Swapping residues in a small helical binder against a bacterial peptidyl-prolyl isomerase

The target is a bacterial peptidyl-prolyl cis-trans isomerase, and the chain used here may be only one domain of it. The binder is a minibinder of 74 residues.

Target sequence: MGFIQDPLYTPTYEVIGDEVAVFDTSRGTIRVRLDGDGAPVHVANFCELATGGFYDGLKFHRYVPGFVIQGGCPNTREMSPEDVAAGRVGPTGRPGTGGPGYRIREEYSTNPRNSHEDRALAMARSMDPNSAGSQFYFCLGPQHGLDSGYTVFGQTVEGGDVIGELRQGDVINAVRIEHERA

Starting binder sequence: MKFTKKDKKILKEALEEAKDFTDIDDVKKVIIRRFGLSLDEYNVKFFPLEDILEDAVYEKKGIDIVEVVEEYLK

The structures and the effects on binding described here were all computed, with a model judging each interface, and none was measured in a laboratory.

The first candidate carries Asn43Tyr. Asn43 sits on the binder's third helix, where its modest polar side chain rests against Phe67, on a strand of the target. Tyrosine would bring an aromatic ring to an aromatic neighbor, but it is also much larger than asparagine. Predicted affinity falls, and the starting sequence remains the working design. The model no longer settles on a dependable placement for the binder, so there are no new contacts to read. One plausible reason is size: the space beside Phe67 may suit asparagine and be too tight for a bulky ring.

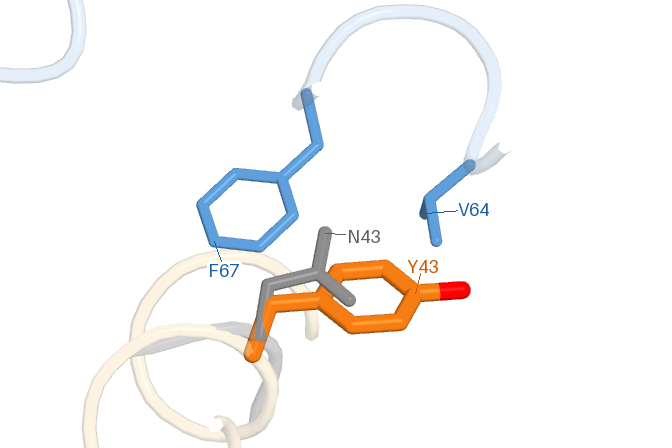
Asn43Tyr in close-up, with the old side chain in gray, the new one in orange, and the target's Val64 and Phe67 in blue. In every panel, a dashed line is a polar contact in that particular model; a bond that most other predictions lack is treated as absent in the text.

The next candidate changes Phe47 to isoleucine (Phe47Ile). Phe47 is one helical turn along from Asn43 and touches more of the target than any other binder residue. Its ring meets Arg62, Phe67, Val68 and Tyr137 on the target's strands, Leu146 on a helix and Tyr150 in a loop. Isoleucine is also hydrophobic, but it is smaller and has no ring. The candidate underperforms the working design in silico by a large margin and is set aside. No reliable pose survives. Isoleucine probably cannot fill the space that the flat phenylalanine ring occupies among these mostly hydrophobic and aromatic residues.

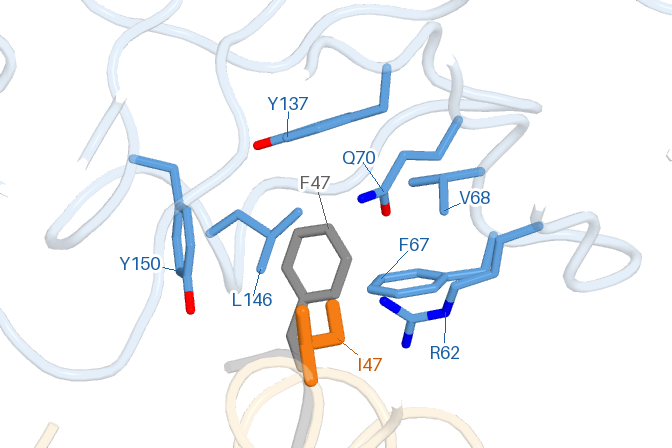
Phe47Ile laid onto the earlier design's pose, with the target's Arg62, Phe67, Val68, Gln70, Tyr137, Leu146 and Tyr150.

Phe47Leu tests the same position with a differently branched side chain. The residue being replaced is again the phenylalanine that meets Arg62, Phe67, Val68, Tyr137, Leu146 and Tyr150. Leucine is as greasy as isoleucine and more flexible, but it too lacks a ring. Predicted affinity drops far below that of the working design, which stays unchanged. Once more the model cannot place the binder with any assurance. With both aliphatic residues giving the same result, the likely inference is that hydrophobicity alone is not enough here, and that the bulk or aromatic character of phenylalanine matters.

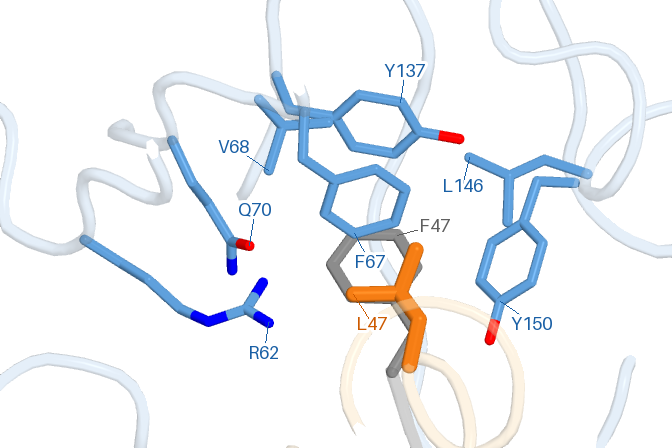
Phe47Leu in close-up, with the target's Arg62, Phe67, Val68, Gln70, Tyr137, Leu146 and Tyr150.

Attention moves to the binder's N-terminal loop with Phe3Arg. Phe3 lies against Met127, a loop residue of the target that is also touched by the binder's Tyr72 and Leu73. Arginine is long enough to reach the same methionine, but it carries a positive charge. Predicted affinity decreases, and the working design keeps Phe3. Arg3 does still reach Met127, yet Tyr72 and Leu73 both lose their contact with it. A charged side chain is probably a poorer partner for the greasy methionine than an aromatic ring, and it seems to come at the expense of its neighbors.

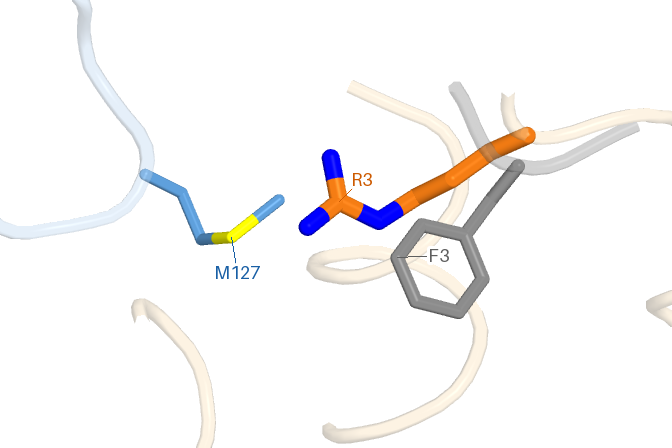
Phe3Arg in close-up, with the old binder laid onto the new pose and the target's Met127 shown.

In the next candidate the swap is Pro48Ala. Pro48 is on the third helix beside Phe47, and it touches Ser126 and Met127 in a target loop. Alanine is smaller, keeps a little hydrophobic surface and does away with proline's rigid ring. The candidate outperforms the working design in silico, so Pro48Ala is carried forward. Ala48 keeps both of the old contacts, and its backbone gains a hydrogen bond to the target's Tyr150. The likely reason for the gain is that bond, which the chain may be freer to make without the proline ring.

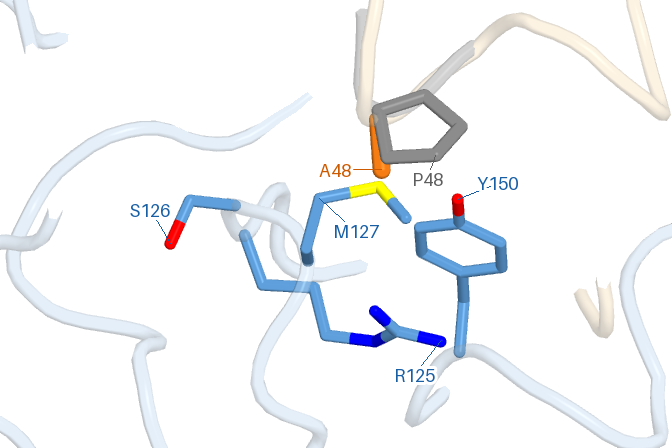
Pro48Ala in close-up, with the target's Arg125, Ser126, Met127 and Tyr150.

Three swaps now arrive together: Leu53Met, Asp55Gln and Ile63Leu. Leu53, on the third helix, and Ile63, in a loop, have no steady contact with the target. Asp55, also on the third helix, lightly meets Arg94 in a target loop. Predicted affinity is essentially unchanged, and the working design stays as it is. Gln55 makes only glancing contact with Met1, Arg94 and Thr97, while the binder's Glu50 lets go of Arg62. Small gains and losses may simply cancel, and the bundle cannot show what each swap contributes.

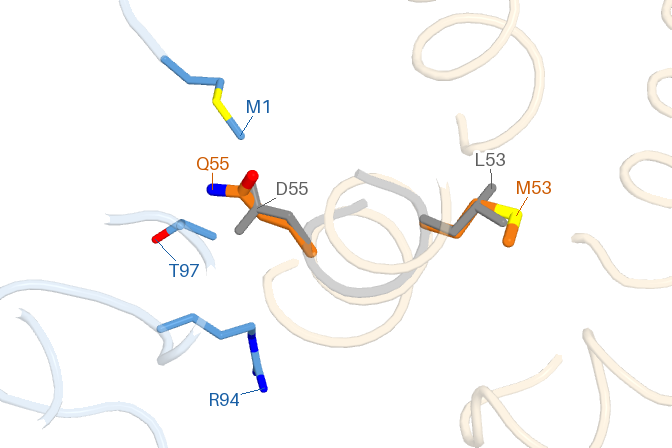
Asp55Gln and Leu53Met in close-up, with the target's Met1, Arg94 and Thr97.

Lys61Arg is a conservative swap in a binder loop. Lys61 has no steady contact with the target, and arginine preserves its positive charge. In silico, the candidate performs about as well as the working design and is not carried forward. Arg61 does not reach the target either, although the binder's Glu71 picks up a contact with the target's Phe3. The result fits a like-for-like exchange of charge away from the interface.

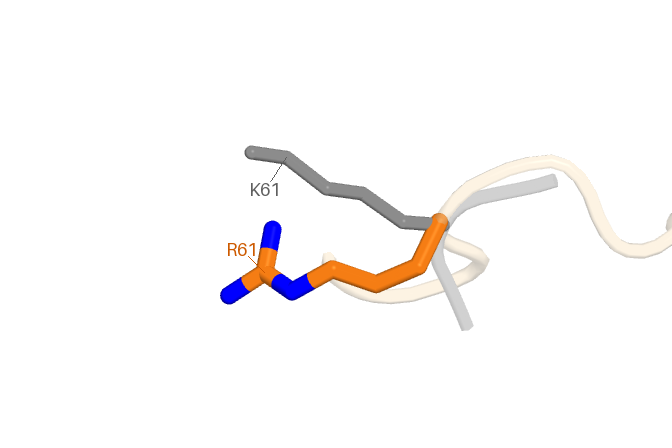
Lys61Arg in close-up, where no target residue is near enough to be drawn.

Asp55Gln is then tried by itself. In the working design, Asp55 has only a light contact with Arg94. Glutamine is longer and still polar, but it gives up the negative charge that could attract an arginine. Predicted affinity again holds level, and the working design keeps Asp55. Gln55 rests more firmly against Arg94, and Tyr72 gains a hydrogen bond to the target's Ser126, but Glu50 loses its contact with Arg62. The extra reach of glutamine may roughly offset the lost charge.

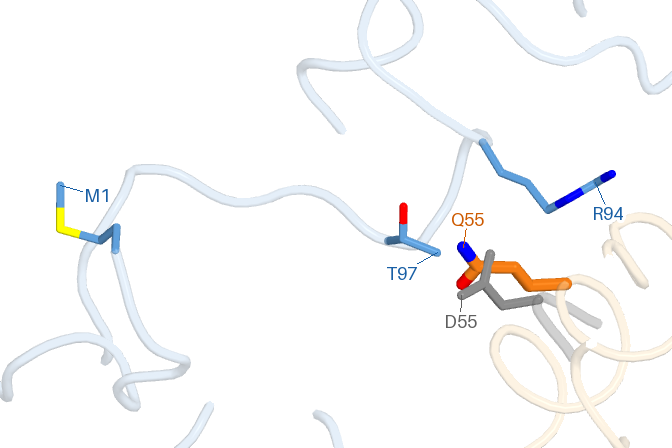
Asp55Gln in close-up, with the target's Met1, Arg94 and Thr97.

The following candidate combines Asp55Gln with Glu50Val and Val68Ile. Glu50, on the third helix, lies against Arg62 on a target strand. Asp55 lightly touches Arg94, and Val68, on the fourth helix, has no steady target contact. Predicted affinity rises, and all three swaps enter the working design. Val50 still lies against Arg62, Gln55 lightly touches Arg94 and Thr97, and Ile68 remains out of contact. Because Asp55Gln alone left the prediction level, the gain probably depends on Glu50Val, Val68Ile or the combination, but neither of those was tested alone.

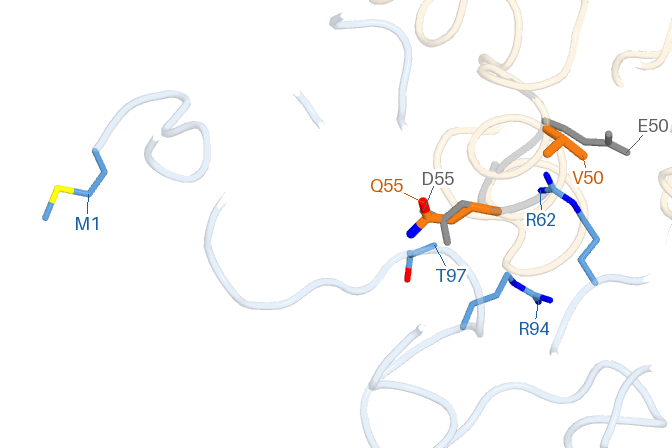
Asp55Gln and Glu50Val in close-up, with the target's Met1, Arg62, Arg94 and Thr97.

Lys8Ala, Arg34Val and Asp40Asn come next as a group, on the first, second and third helices. None of the three original residues has a steady contact with the target. Together the swaps remove two positive charges and one negative charge. The candidate falls far short of the working design in silico, and none of its swaps is kept. Asn40 lightly touches the target's Gln143, while the binder's Glu59 loses its salt bridge with Arg94. That lost charge pairing may contribute, but the contacts do not fully explain so large a drop, nor do they say which swap is responsible.

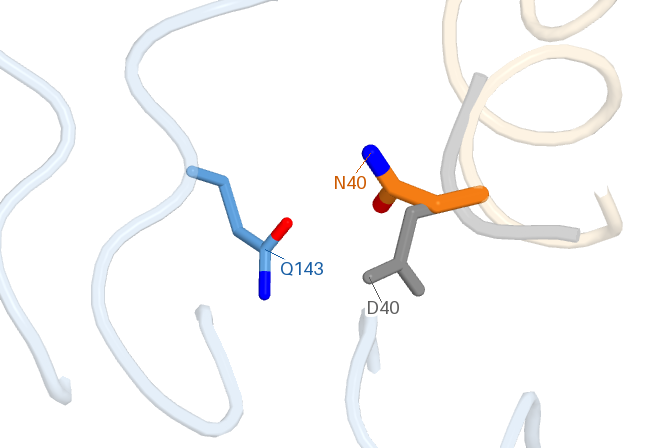
Asp40Asn in close-up, with the target's Gln143.

Another group joins Val50Ile, Asp51Gly and Glu59Gln, all on the third helix. Val50 lies against Arg62. Asp51 forms a salt bridge with that same arginine and also touches Gly96, and Glu59 forms a salt bridge with Arg94. Predicted affinity falls steeply, leaving the working design as it was. The model finds no trustworthy pose. A likely reason is that the two acids facing the target's arginines are gone at once, although the group does not isolate either loss, or the effect of isoleucine at position 50.

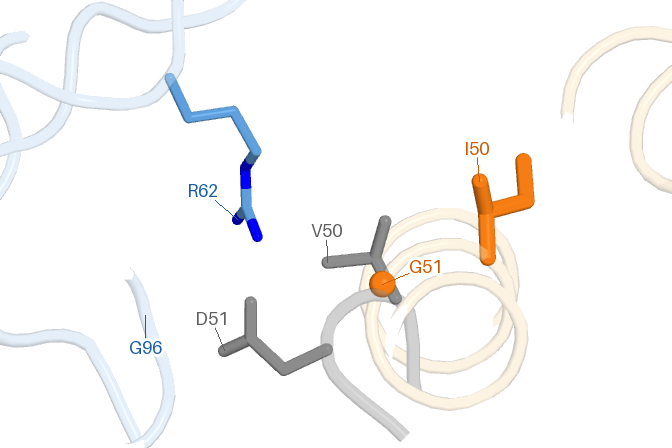
Asp51Gly and Val50Ile laid onto the earlier design's pose, with the target's Arg62 and Gly96.

Val44Ala, Ala48Leu and Leu53Phe then change three more sites on the third helix. Val44 touches Gly145 and Leu146 on a target helix. Ala48 touches Ser126 and Met127, with its backbone bonded to Tyr150, and Leu53 makes no steady contact. The candidate greatly underperforms the working design in silico, and its swaps are dropped. No dependable placement remains. The group trims a hydrophobic contact at 44 and adds bulk at 48, and either change could plausibly disturb the fit, but the result cannot be assigned to one swap.

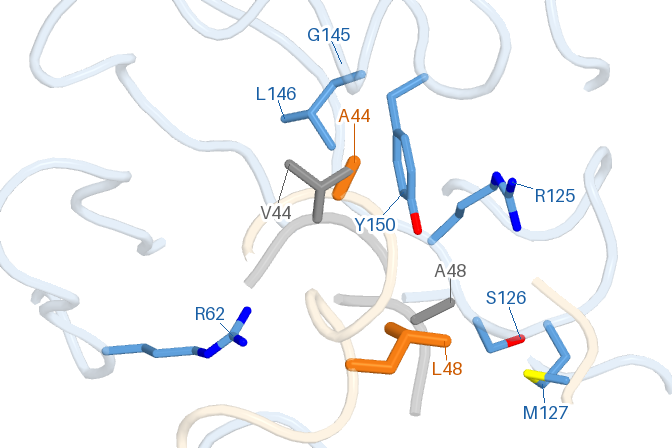
Ala48Leu and Val44Ala in close-up, with the target's Arg62, Arg125, Ser126, Met127, Gly145, Leu146 and Tyr150.

The next group is Phe3Ile, Phe47Tyr and Glu59Gln. Phe3 lies against Met127, and Glu59 pairs with Arg94. Phe47 now touches Phe67, Val68, Tyr137, Leu146 and Tyr150. Tyrosine would keep the ring at position 47 and add a polar hydroxyl group. Predicted affinity is far lower, and the working design does not change. The pose is again lost. The added hydroxyl may sit badly in a mostly hydrophobic setting, but the other two swaps could be just as much to blame.

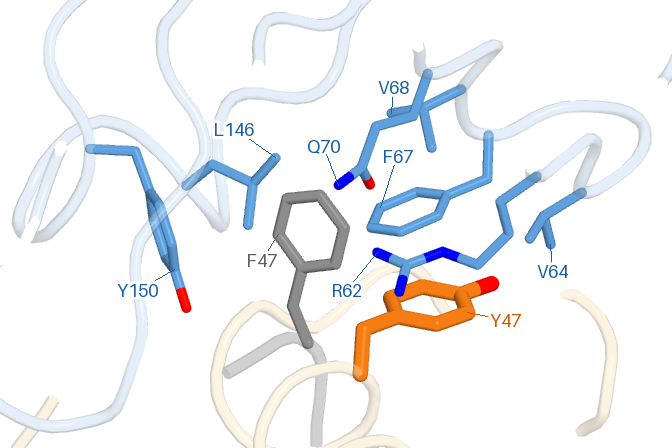
Phe47Tyr laid onto the earlier design's pose, with the target's Arg62, Val64, Phe67, Val68, Gln70, Leu146 and Tyr150.

Glu54Ala is a single swap on the third helix. Glu54 has only a light contact with Arg94, and alanine removes both its length and its negative charge. In silico, the candidate is much weaker than the working design, which retains Glu54. The binder can no longer be placed with confidence. Loss of a negative charge near the target's arginines is a reasonable explanation, though the light contact by itself would not have suggested so large an effect.

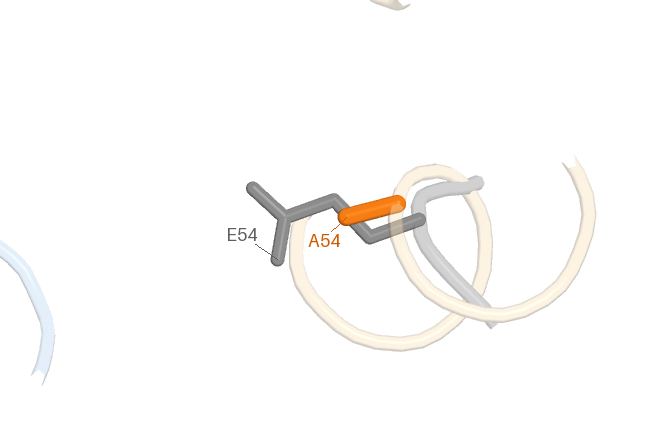
Glu54Ala in close-up, where no target residue is near enough to be drawn.

Phe47Ile returns, this time in a working design that carries Ala48, Val50, Gln55 and Ile68. Phe47 meets Phe67, Val68, Tyr137, Leu146 and Tyr150. Predicted affinity again falls far below that of the working design, and phenylalanine stays. No reliable pose emerges. The swaps gathered since the first test do not compensate for losing the ring, which supports the earlier inference about its size and shape.

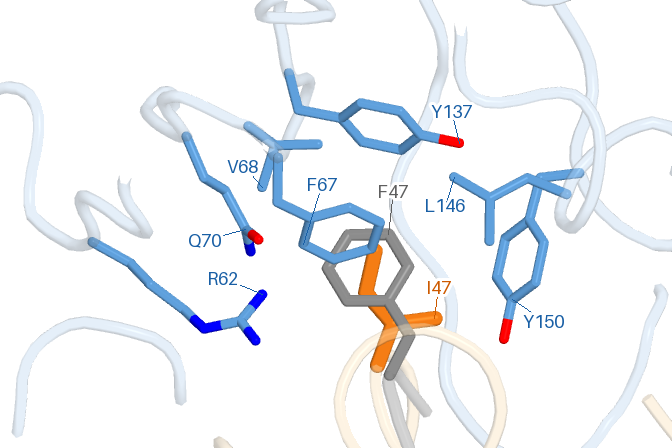
Phe47Ile in close-up, with the target's Arg62, Phe67, Val68, Gln70, Tyr137, Leu146 and Tyr150.

Lys8Ala now stands alone. Lys8 is on the first helix, without steady contact with the target, and the swap exchanges a long charged side chain for a small neutral one. Predicted affinity increases, and Lys8Ala joins the working design. Ala8 does not touch the target, but Gln55 now rests against Thr97 and Tyr72 against Asp128. The effect is presumably indirect, and the contacts do not show how it arises. It also suggests that the earlier group containing Lys8Ala failed because of Arg34Val, Asp40Asn or the combination.

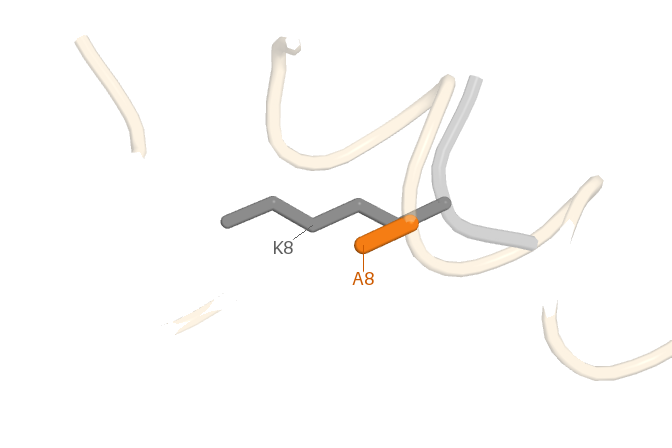
Lys8Ala in close-up, where no target residue is near enough to be drawn.

That working design is the best overall. It differs from the start by Lys8Ala, Pro48Ala, Glu50Val, Asp55Gln and Val68Ile, and its predicted affinity is far higher.

Final binder sequence: MKFTKKDAKILKEALEEAKDFTDIDDVKKVIIRRFGLSLDEYNVKFFALVDILEQAVYEKKGIDIVEIVEEYLK

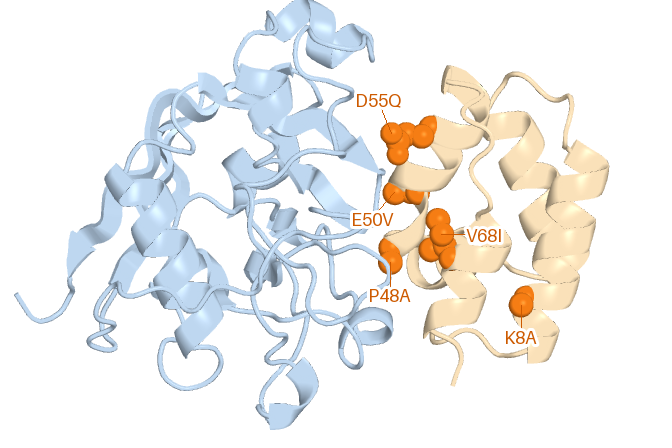
The whole final complex, with the target in pale blue, the binder in pale orange, and the side chains that differ from the start as orange spheres.

What this target wants, so far as the predictions show, is a third helix with a hydrophobic center and acids facing the arginines. Phe47 is the clearest requirement: isoleucine and leucine both fail there, and tyrosine fails in a group. Beside it, the predictions favor a small alanine at 48, whose backbone can bond to Tyr150; leucine there was tried only within a failed group. Asn43 is preferred to tyrosine against Phe67, and Val44 suits Gly145 and Leu146, though its trimming was never isolated.

Around this center, Asp51 and Glu54 form salt bridges with the target's Arg62 in the final model, and Glu59 forms one with Arg94. Keeping these acids is favored, most directly at 54, where a lone swap to alanine is costly; the evidence at 51 and 59 comes only from groups. Not every site near an arginine needs a charge, since valine at 50 and glutamine at 55 both belong to the best design. At the edge, Met127 favors hydrophobic or aromatic company from Phe3, Leu49 and Tyr72, and arginine at position 3 is best avoided. Finally, residues away from the interface deserve testing one at a time, because Lys8Ala helps alone yet appears in a group that fails.